# Side-chain requirements for a minibinder against a CinA-like protein

The site on the competence/damage-inducible CinA-like protein from Reinekea posed a problem of mixed chemistry. Its largely helical surface set leucine, proline and alanine among polar and charged residues, so a binder had to cover nonpolar groups without stranding their polar neighbours away from water.

Target sequence: MLAQLAQTLLARKLTLSSVESCTGGGLAAQCTDLPGSSAWFLGSVVTYANSMKLQLGVDPHVLAEQGAVSAAVVSAMAQKGLEYCASDWCVAISGVAGPDGGSAEKPVGTVWLAWAQGDQVWSERQLFSGSRQQIRQQAIDRALGKLLILLN

Starting 74-residue minibinder: FRGASPNEREALRRAEEVLAAPLTDAERIYRLIEVIQDLKRKGAPSRVYPQVLGHLYAQLAGAVDVYHYHHFGE

Predicted structure:
């Protein structure tokens, strides 16, 4: 799917950036595994600590009220990443990869994803199963897979 | 913070006072937000402004983490 995504972005002369929390840069790493990715992938901001989300420009009131794993925060991450990286698209990921850190409201495997393009933003919540590494990989796969759907 | 402006030094001082004060978790967050917003409005940043701001954001993020831990077990 990544090769198809890359071909679509290249054909339409579009660029991608990312803002990653729980995936720690794994999405960016997988994008750049493809030779020629510099033509369509601009870069990533890894906002692993919440202070990095604040530095990126996420509203501190939203972070305090909604938490980092939320529609509002992940949407803000995508929008701020789009602005910061000056890309055509930005994808953001924020979630609970585990094995610790879950709660009743946001159990381990809860991941919010967002996609931003221009003035538009989409977000979705997923509950992935498996190990920390499996949850992180599923989040990356969904982020890239939904982007391909949004592109057509 | 060597080279910090008067406004930056004042913001750092205010943040330490907020952290030390007998405030609720929510009050501490809102006071720290005010410190940061006031610093941004005052302008005249020094060469170390990004480092000062980063430190204040780390203090704010810490206060948010404490609030979430006490209220949500996060």
């Amino acid at each position: 799917m990544l090769a198809q995504l890359a071909q679509t972005l290249l054909a339409r002369k579009l660029t991608l950036s990312s803002v990653e929390s729980c995936t720690g840069g794994g999405l960016a790493a997988q994008c750049t595994d493809l030779p020629g990715s510099s033509a369509w992938f601009l870069g990533s901001v890894v906002t692993y600590a919440n202070s990095m989300k604040l530095q990126l420009g996420v509203d501190p009131h939203v972070l305090a009220e909604q938490g980092a794993v939320s529609a509002a925060v992940v949407s803000a991450m995508a929008q701020k990443g789009l602005e910061y990286c000056a890309s055509d698209w930005c994808v953001a990921i924020s979630g609970v990869a585990g094995p610790d850190g879950g709660s009743a409201e946001k159990p381990v495997g809860t991941v919010w994803l967002a996609w931003a393009q221009g003035d538009q933003v989409w977000s979705e919540r997923q509950l992935f199963s498996g190990s920390r590494q499996q949850i992180r990989q599923q989040a990356i796969d969904r982020a890239l897979g939904k982007l391909l759907i949004l592109l057509n | 913070f060597r080279g910090a402006s008067p406004n930056e030094r004042e913001a750092l001082r205010r943040a330490e006072e907020v952290l030390a004060a007998p405030l609720t978790d929510a009050e501490r967050i809102y006071r720290l937000i005010e410190v940061i917003q006031d610093l941004k409005r005052k302008g005249a940043p020094s060469r170390v402004y990004p480092q000062v701001l980063g430190h204040l954001y780390a203090q704010l993020a810490g206060a948010v983490d404490v609030y979430h831990y006490h209220h949500f077990g996060e």

Structures and outcomes alike were computed, not measured, with each effect judged by comparing modelled interfaces.

On helix 2 of the starting binder, I29 lay against target A64, Y30 against target H61, and I33 against target P60 and H61. On helix 3, Y57 covered target L54 and Q55, L60 met target L54 and P60, A61 met target N50 and S51, and V64 met target A64. Binder D65 hydrogen-bonded to target N50, and binder H68 to the backbone of target A64. All mutations were in the binder, and each step was built on and compared with the current lead, initially this design.

## Helix 2 and the nonpolar face of helix 3

Step 1 combined I33Y and V64K, and predicted binding was reduced. The original residues had covered target P60, H61 and A64, whereas the variant could not be placed reliably. A lysine charge against the target's alanine was a plausible cause, although neither mutation was isolated.

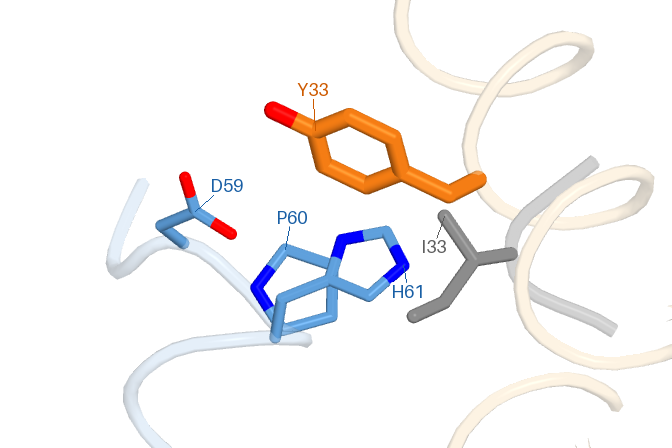
I33Y beside target D59, P60 and H61, with the old side chain in gray, the new one in orange and target residues in blue. In every panel, a dashed line is a polar contact in that particular model; the description keeps to bonds found in a majority of the models.

Y30L, in step 2, left predicted binding essentially unchanged and was not kept. Tyrosine had rested on target H61, while leucine only grazed it, suggesting that this ring contact contributed little.

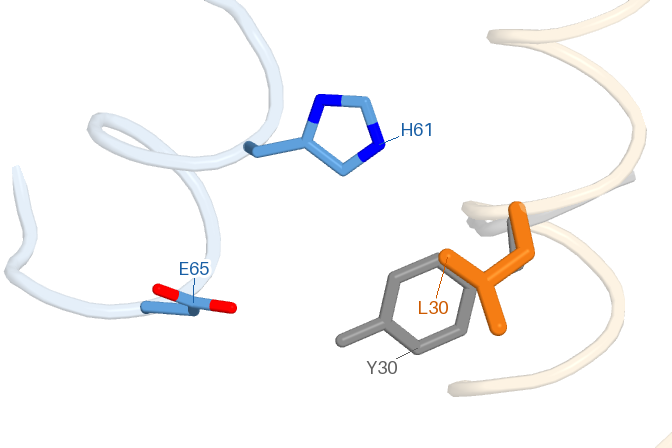
Y30L near target H61 and E65.

Step 3 paired Y30R with Y67S and was expected to hurt. Binder Y30 had lain against target H61, and Y67, on helix 3, had brushed target A64. With both rings gone, the binding geometry was uncertain, and the loss could not be assigned to either.

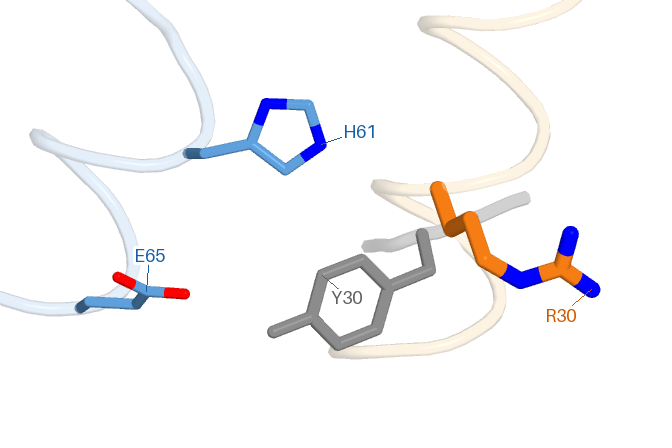
Y30R, overlaid on the earlier design's pose, with target H61 and E65.

Q37I and E74A together reduced predicted binding in step 4. Binder Q37, on helix 2, had made only marginal contact with target H61, as had the terminal E74 with target S103 and K106. These slight contacts did not explain why the variant lacked a dependable placement.

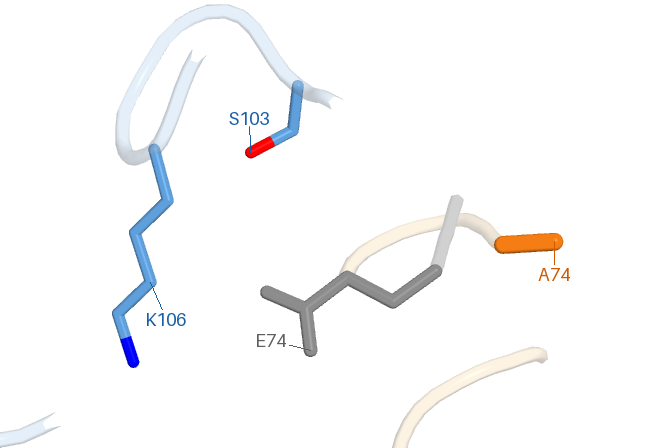
E74A near target S103 and K106.

With I29L and L60E in step 5, modelled binding fell. Binder I29 had met target A64, and L60 had covered target L54 and P60. The new arrangement was unresolved, but a carboxylate on that nonpolar patch seemed more costly than exchanging isoleucine for its isomer.

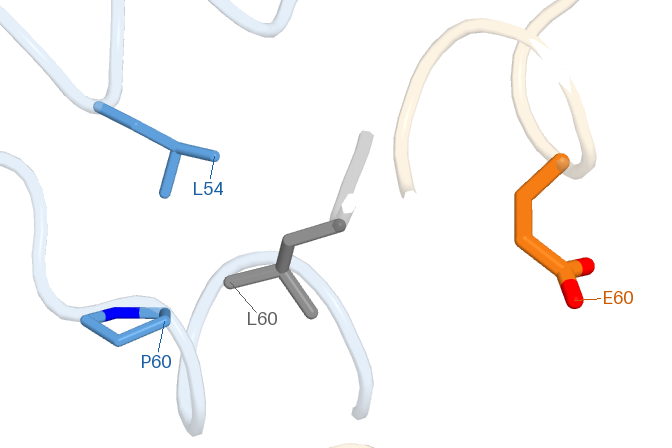
L60E, overlaid on the earlier design's pose, with target L54 and P60.

Step 6, Y67M with E74S, was expected to weaken binding. Both original residues were peripheral, Y67 skimming target A64 and E74 skimming target S103 and K106. No trustworthy complex emerged to show which mutation mattered.

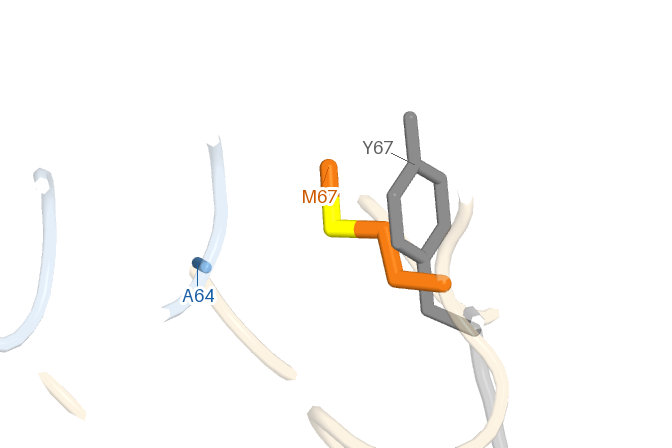
Y67M, overlaid on the earlier design's pose, with target A64.

Y30H and Y57S lowered predicted binding in step 7. The tyrosines had contacted target H61 and target L54 and Q55, respectively, and the variant's position was uncertain. Since position 30 had tolerated leucine, shrinking Y57 to serine was the likelier cause.

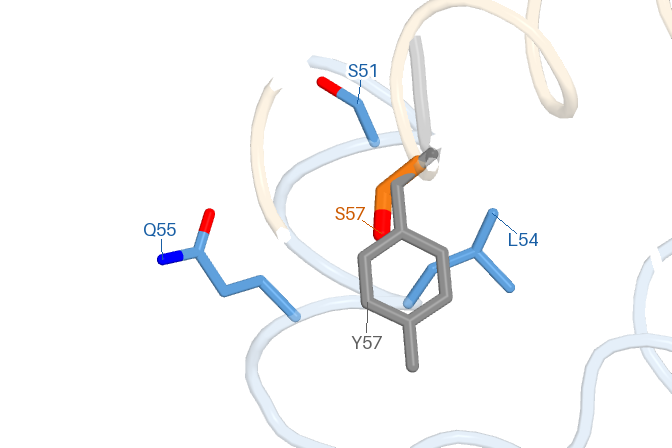
Y57S beside target S51, L54 and Q55.

Step 8 introduced I33W and L60Q, and predicted binding declined. The old side chains had together covered target L54, P60 and H61, but the new ones could not be located with confidence. As in step 5, a polar replacement for binder L60 may have been responsible.

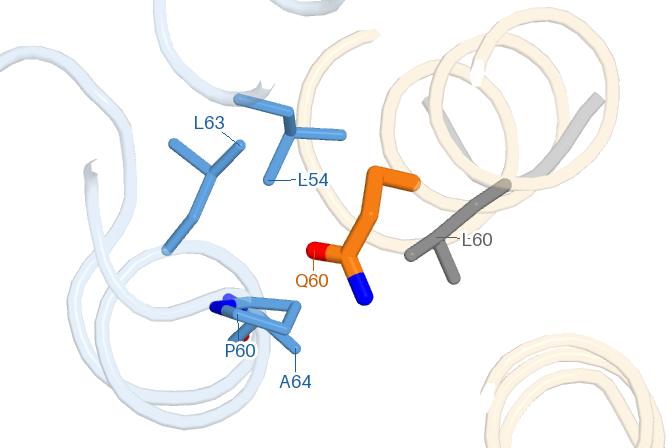
L60Q, overlaid on the earlier design's pose, with target L54, P60, L63 and A64.

Step 9 combined Y30H and I33Y, which improved predicted binding and gave a new lead. Binder H30 only brushed target H61, and Y33 lay on target P60 without the isoleucine's contact to H61. Binder I29 shifted from target A64 to P60 and H61, while binder V64 gained target L63, suggesting that the helices had settled differently. Neither mutation could be credited alone, but the result pointed further toward V64K and Y57S as the earlier liabilities.

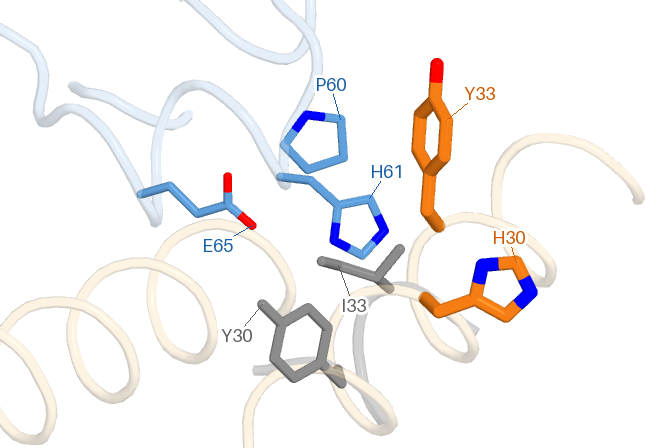
I33Y and Y30H with target P60, H61 and E65.

## Helix 3 along the target surface

A61R, in step 10, greatly reduced predicted binding. Alanine had fitted against target N50 and S51, whereas the arginine variant had no well-defined placement. The helix probably approached too closely there to accommodate a long side chain.

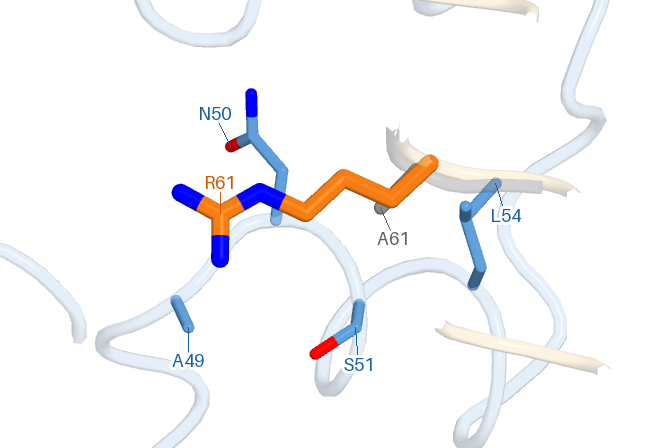
A61R beside target A49, N50, S51 and L54.

In step 11, Y67W was expected to hurt. The current lead's tyrosine rested on target A64 and E65, and tryptophan did the same, so the contacts left the loss unexplained.

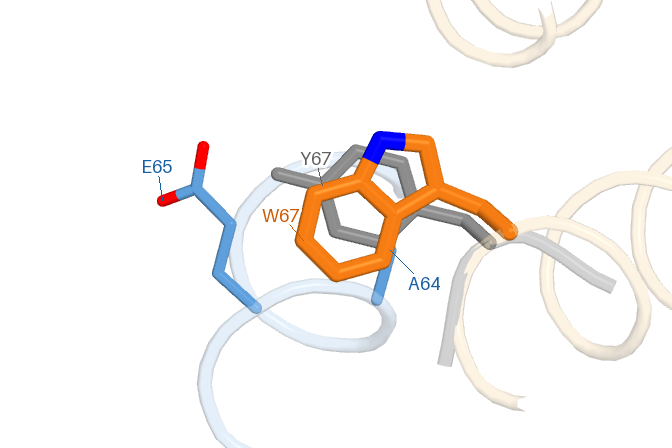
Y67W beside target A64 and E65.

A58G made no appreciable difference to predicted binding in step 12 and was not retained. Both residues only skimmed target S51, consistent with a position at the rim of the interface.

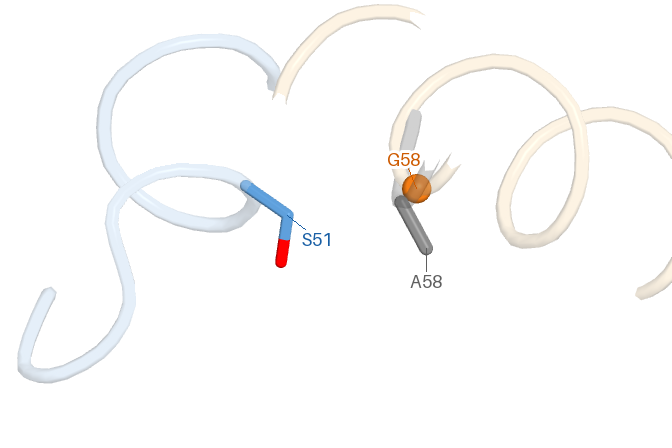
A58G near target S51.

Step 13 paired A58R with H68Y, and predicted binding improved, so both were carried forward. Like alanine, R58 made only glancing contact with target S51. Binder H68 had been in loose contact with target A64 and G67, whereas Y68 sat against G67. Closer coverage of that loop was a plausible source of the gain, although it was not tested separately.

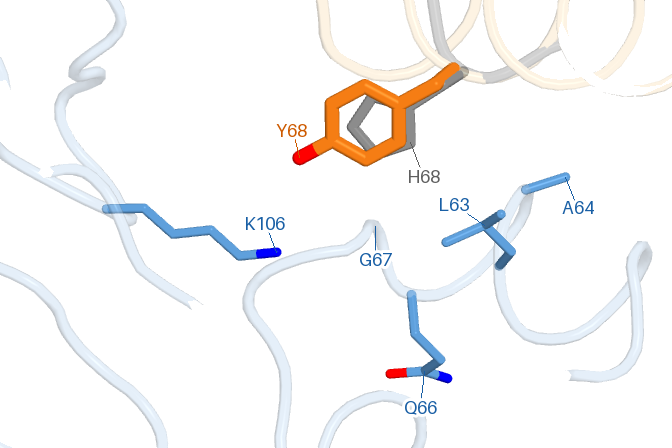
H68Y with target L63, A64, Q66, G67 and K106.

F72G, in step 14, was expected to help and joined the current lead. Phenylalanine had grazed target A64 and E65, while glycine made no persistent contact. Elsewhere, binder Y68 gained a hydrogen bond to target K106 and binder I29 lost target H61, so the benefit may have come indirectly from a shift in the fit.

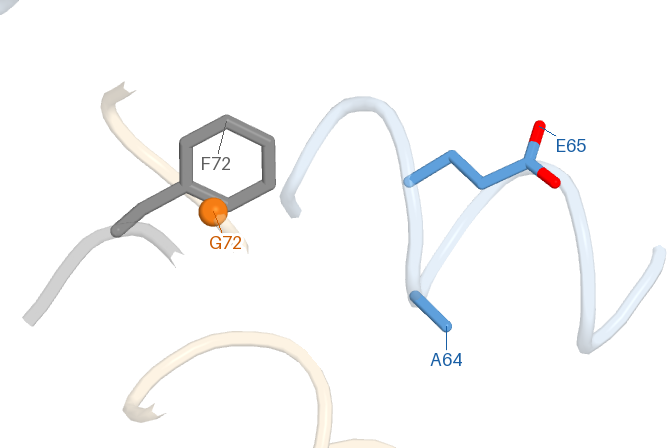
F72G near target A64 and E65.

With Y57Q in step 15, predicted binding dropped sharply. Tyrosine had spanned target L54 and Q55, but glutamine kept only L54. A flexible amide was presumably a poor substitute for the ring's broad surface.

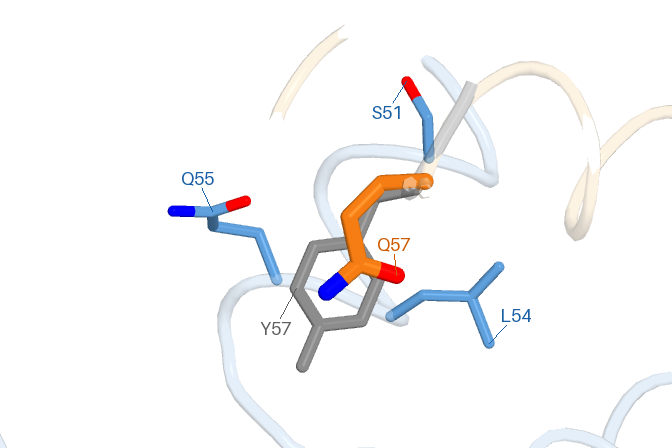
Y57Q beside target S51, L54 and Q55.

## The charged rim and the patch around target L54

Step 16 combined A26R, Y33W, Y68R and G72F, improving predicted binding, and all were kept. On helix 2, R26 formed a salt bridge with target E65 where alanine had made no lasting contact. Binder W33 extended the tyrosine's coverage of target P60 to D59 and H61, as suits a larger ring.

Binder Y68 had lain on target Q66 and G67 and hydrogen-bonded to target K106. R68 instead rested on target A64 and G67 and hydrogen-bonded to the backbone of target A64 and E65. Arginine suits the exposed carbonyls at a helix end, although here it also approached the like charge of target K106. The restored F72 brushed target A64 and E65, binder I29 regained target H61, and binder D65 lost its hydrogen bond to target N50. No single mutation could be credited with the net gain.

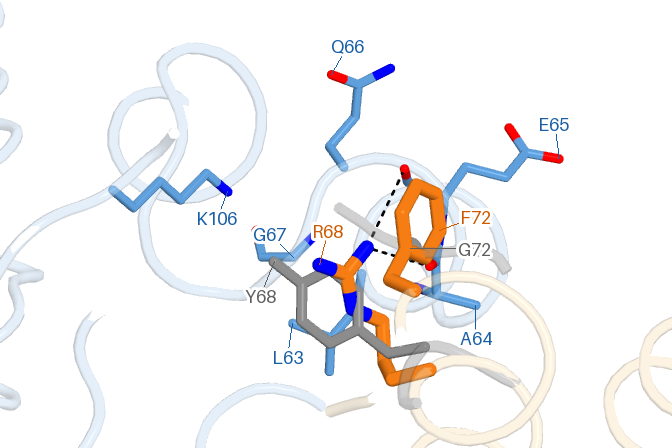
Y68R and G72F with target L63, A64, E65, Q66, G67 and K106.

R26K and A61H, in step 17, were expected to hurt severely. Lysine preserved the salt bridge to target E65, and histidine still met target N50 and S51, so the contacts alone gave no explanation. Taken with A61R, the result suggested crowding at binder position 61, though a cost from R26K was not excluded.

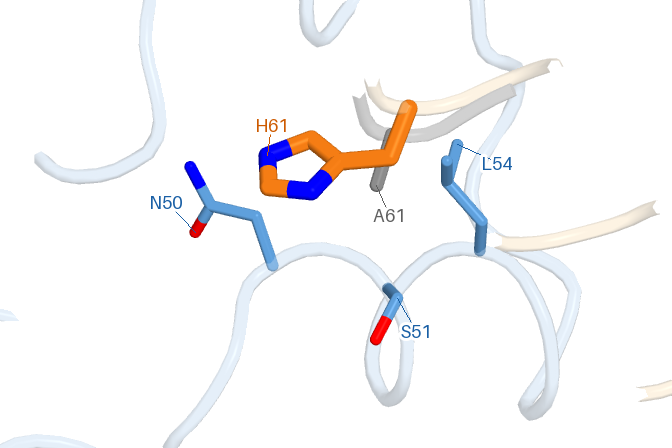
A61H beside target N50, S51 and L54.

Y57L reduced predicted binding in step 18. Leucine retained the tyrosine's contacts with target L54 and Q55, but may have covered them less fully than a flat aromatic ring.

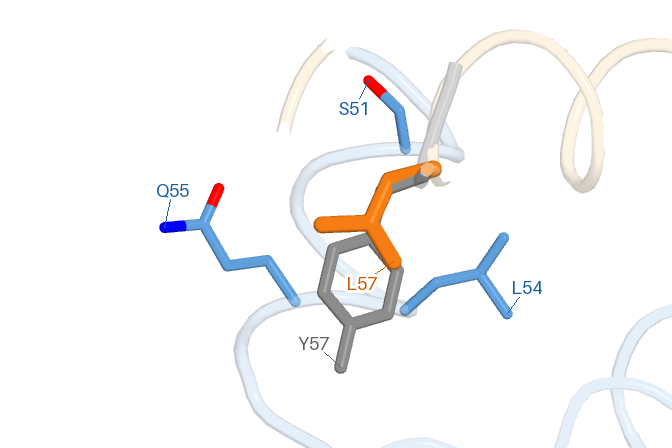
Y57L beside target S51, L54 and Q55.

## The whole interface

The design from step 16 ranked best, with predicted binding far above that of the start and a confidently modelled interface. It differed from the start by A26R, Y30H, I33W, A58R and H68R.

Final sequence: FRGASPNEREALRRAEEVLAAPLTDRERIHRLWEVIQDLKRKGAPSRVYPQVLGHLYRQLAGAVDVYRYHHFGE

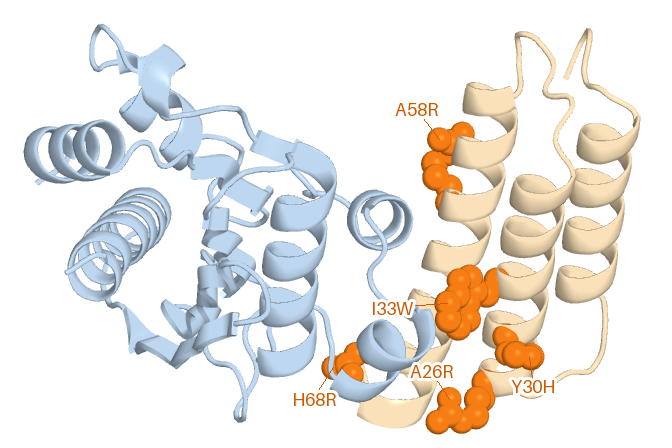
The final complex, with the target in pale blue, the binder in pale orange and side chains that differ from the start as orange spheres.

The predictions favored a largely nonpolar face on binder helix 3. The clearest preferences were tyrosine at 57, over target L54 and Q55, and a small alanine at 61, against target N50 and S51. Tyrosine was also preferred to tryptophan at 67. Paired mutations gave less direct support to aliphatic residues at binder positions 60 and 64, covering target L54, P60, L63 and A64.

Around that face, the favored design placed binder I29 and an aromatic residue at 33 over target P60 and H61, arginine at 26 beside target E65, and arginine at 68 against the target backbone, although these were supported only in combination. Binder positions 30 and 58 appeared tolerant. The predictions argued against bulk at 61, loss of the ring at 57 and, more tentatively, polar or charged side chains at 60 and 64.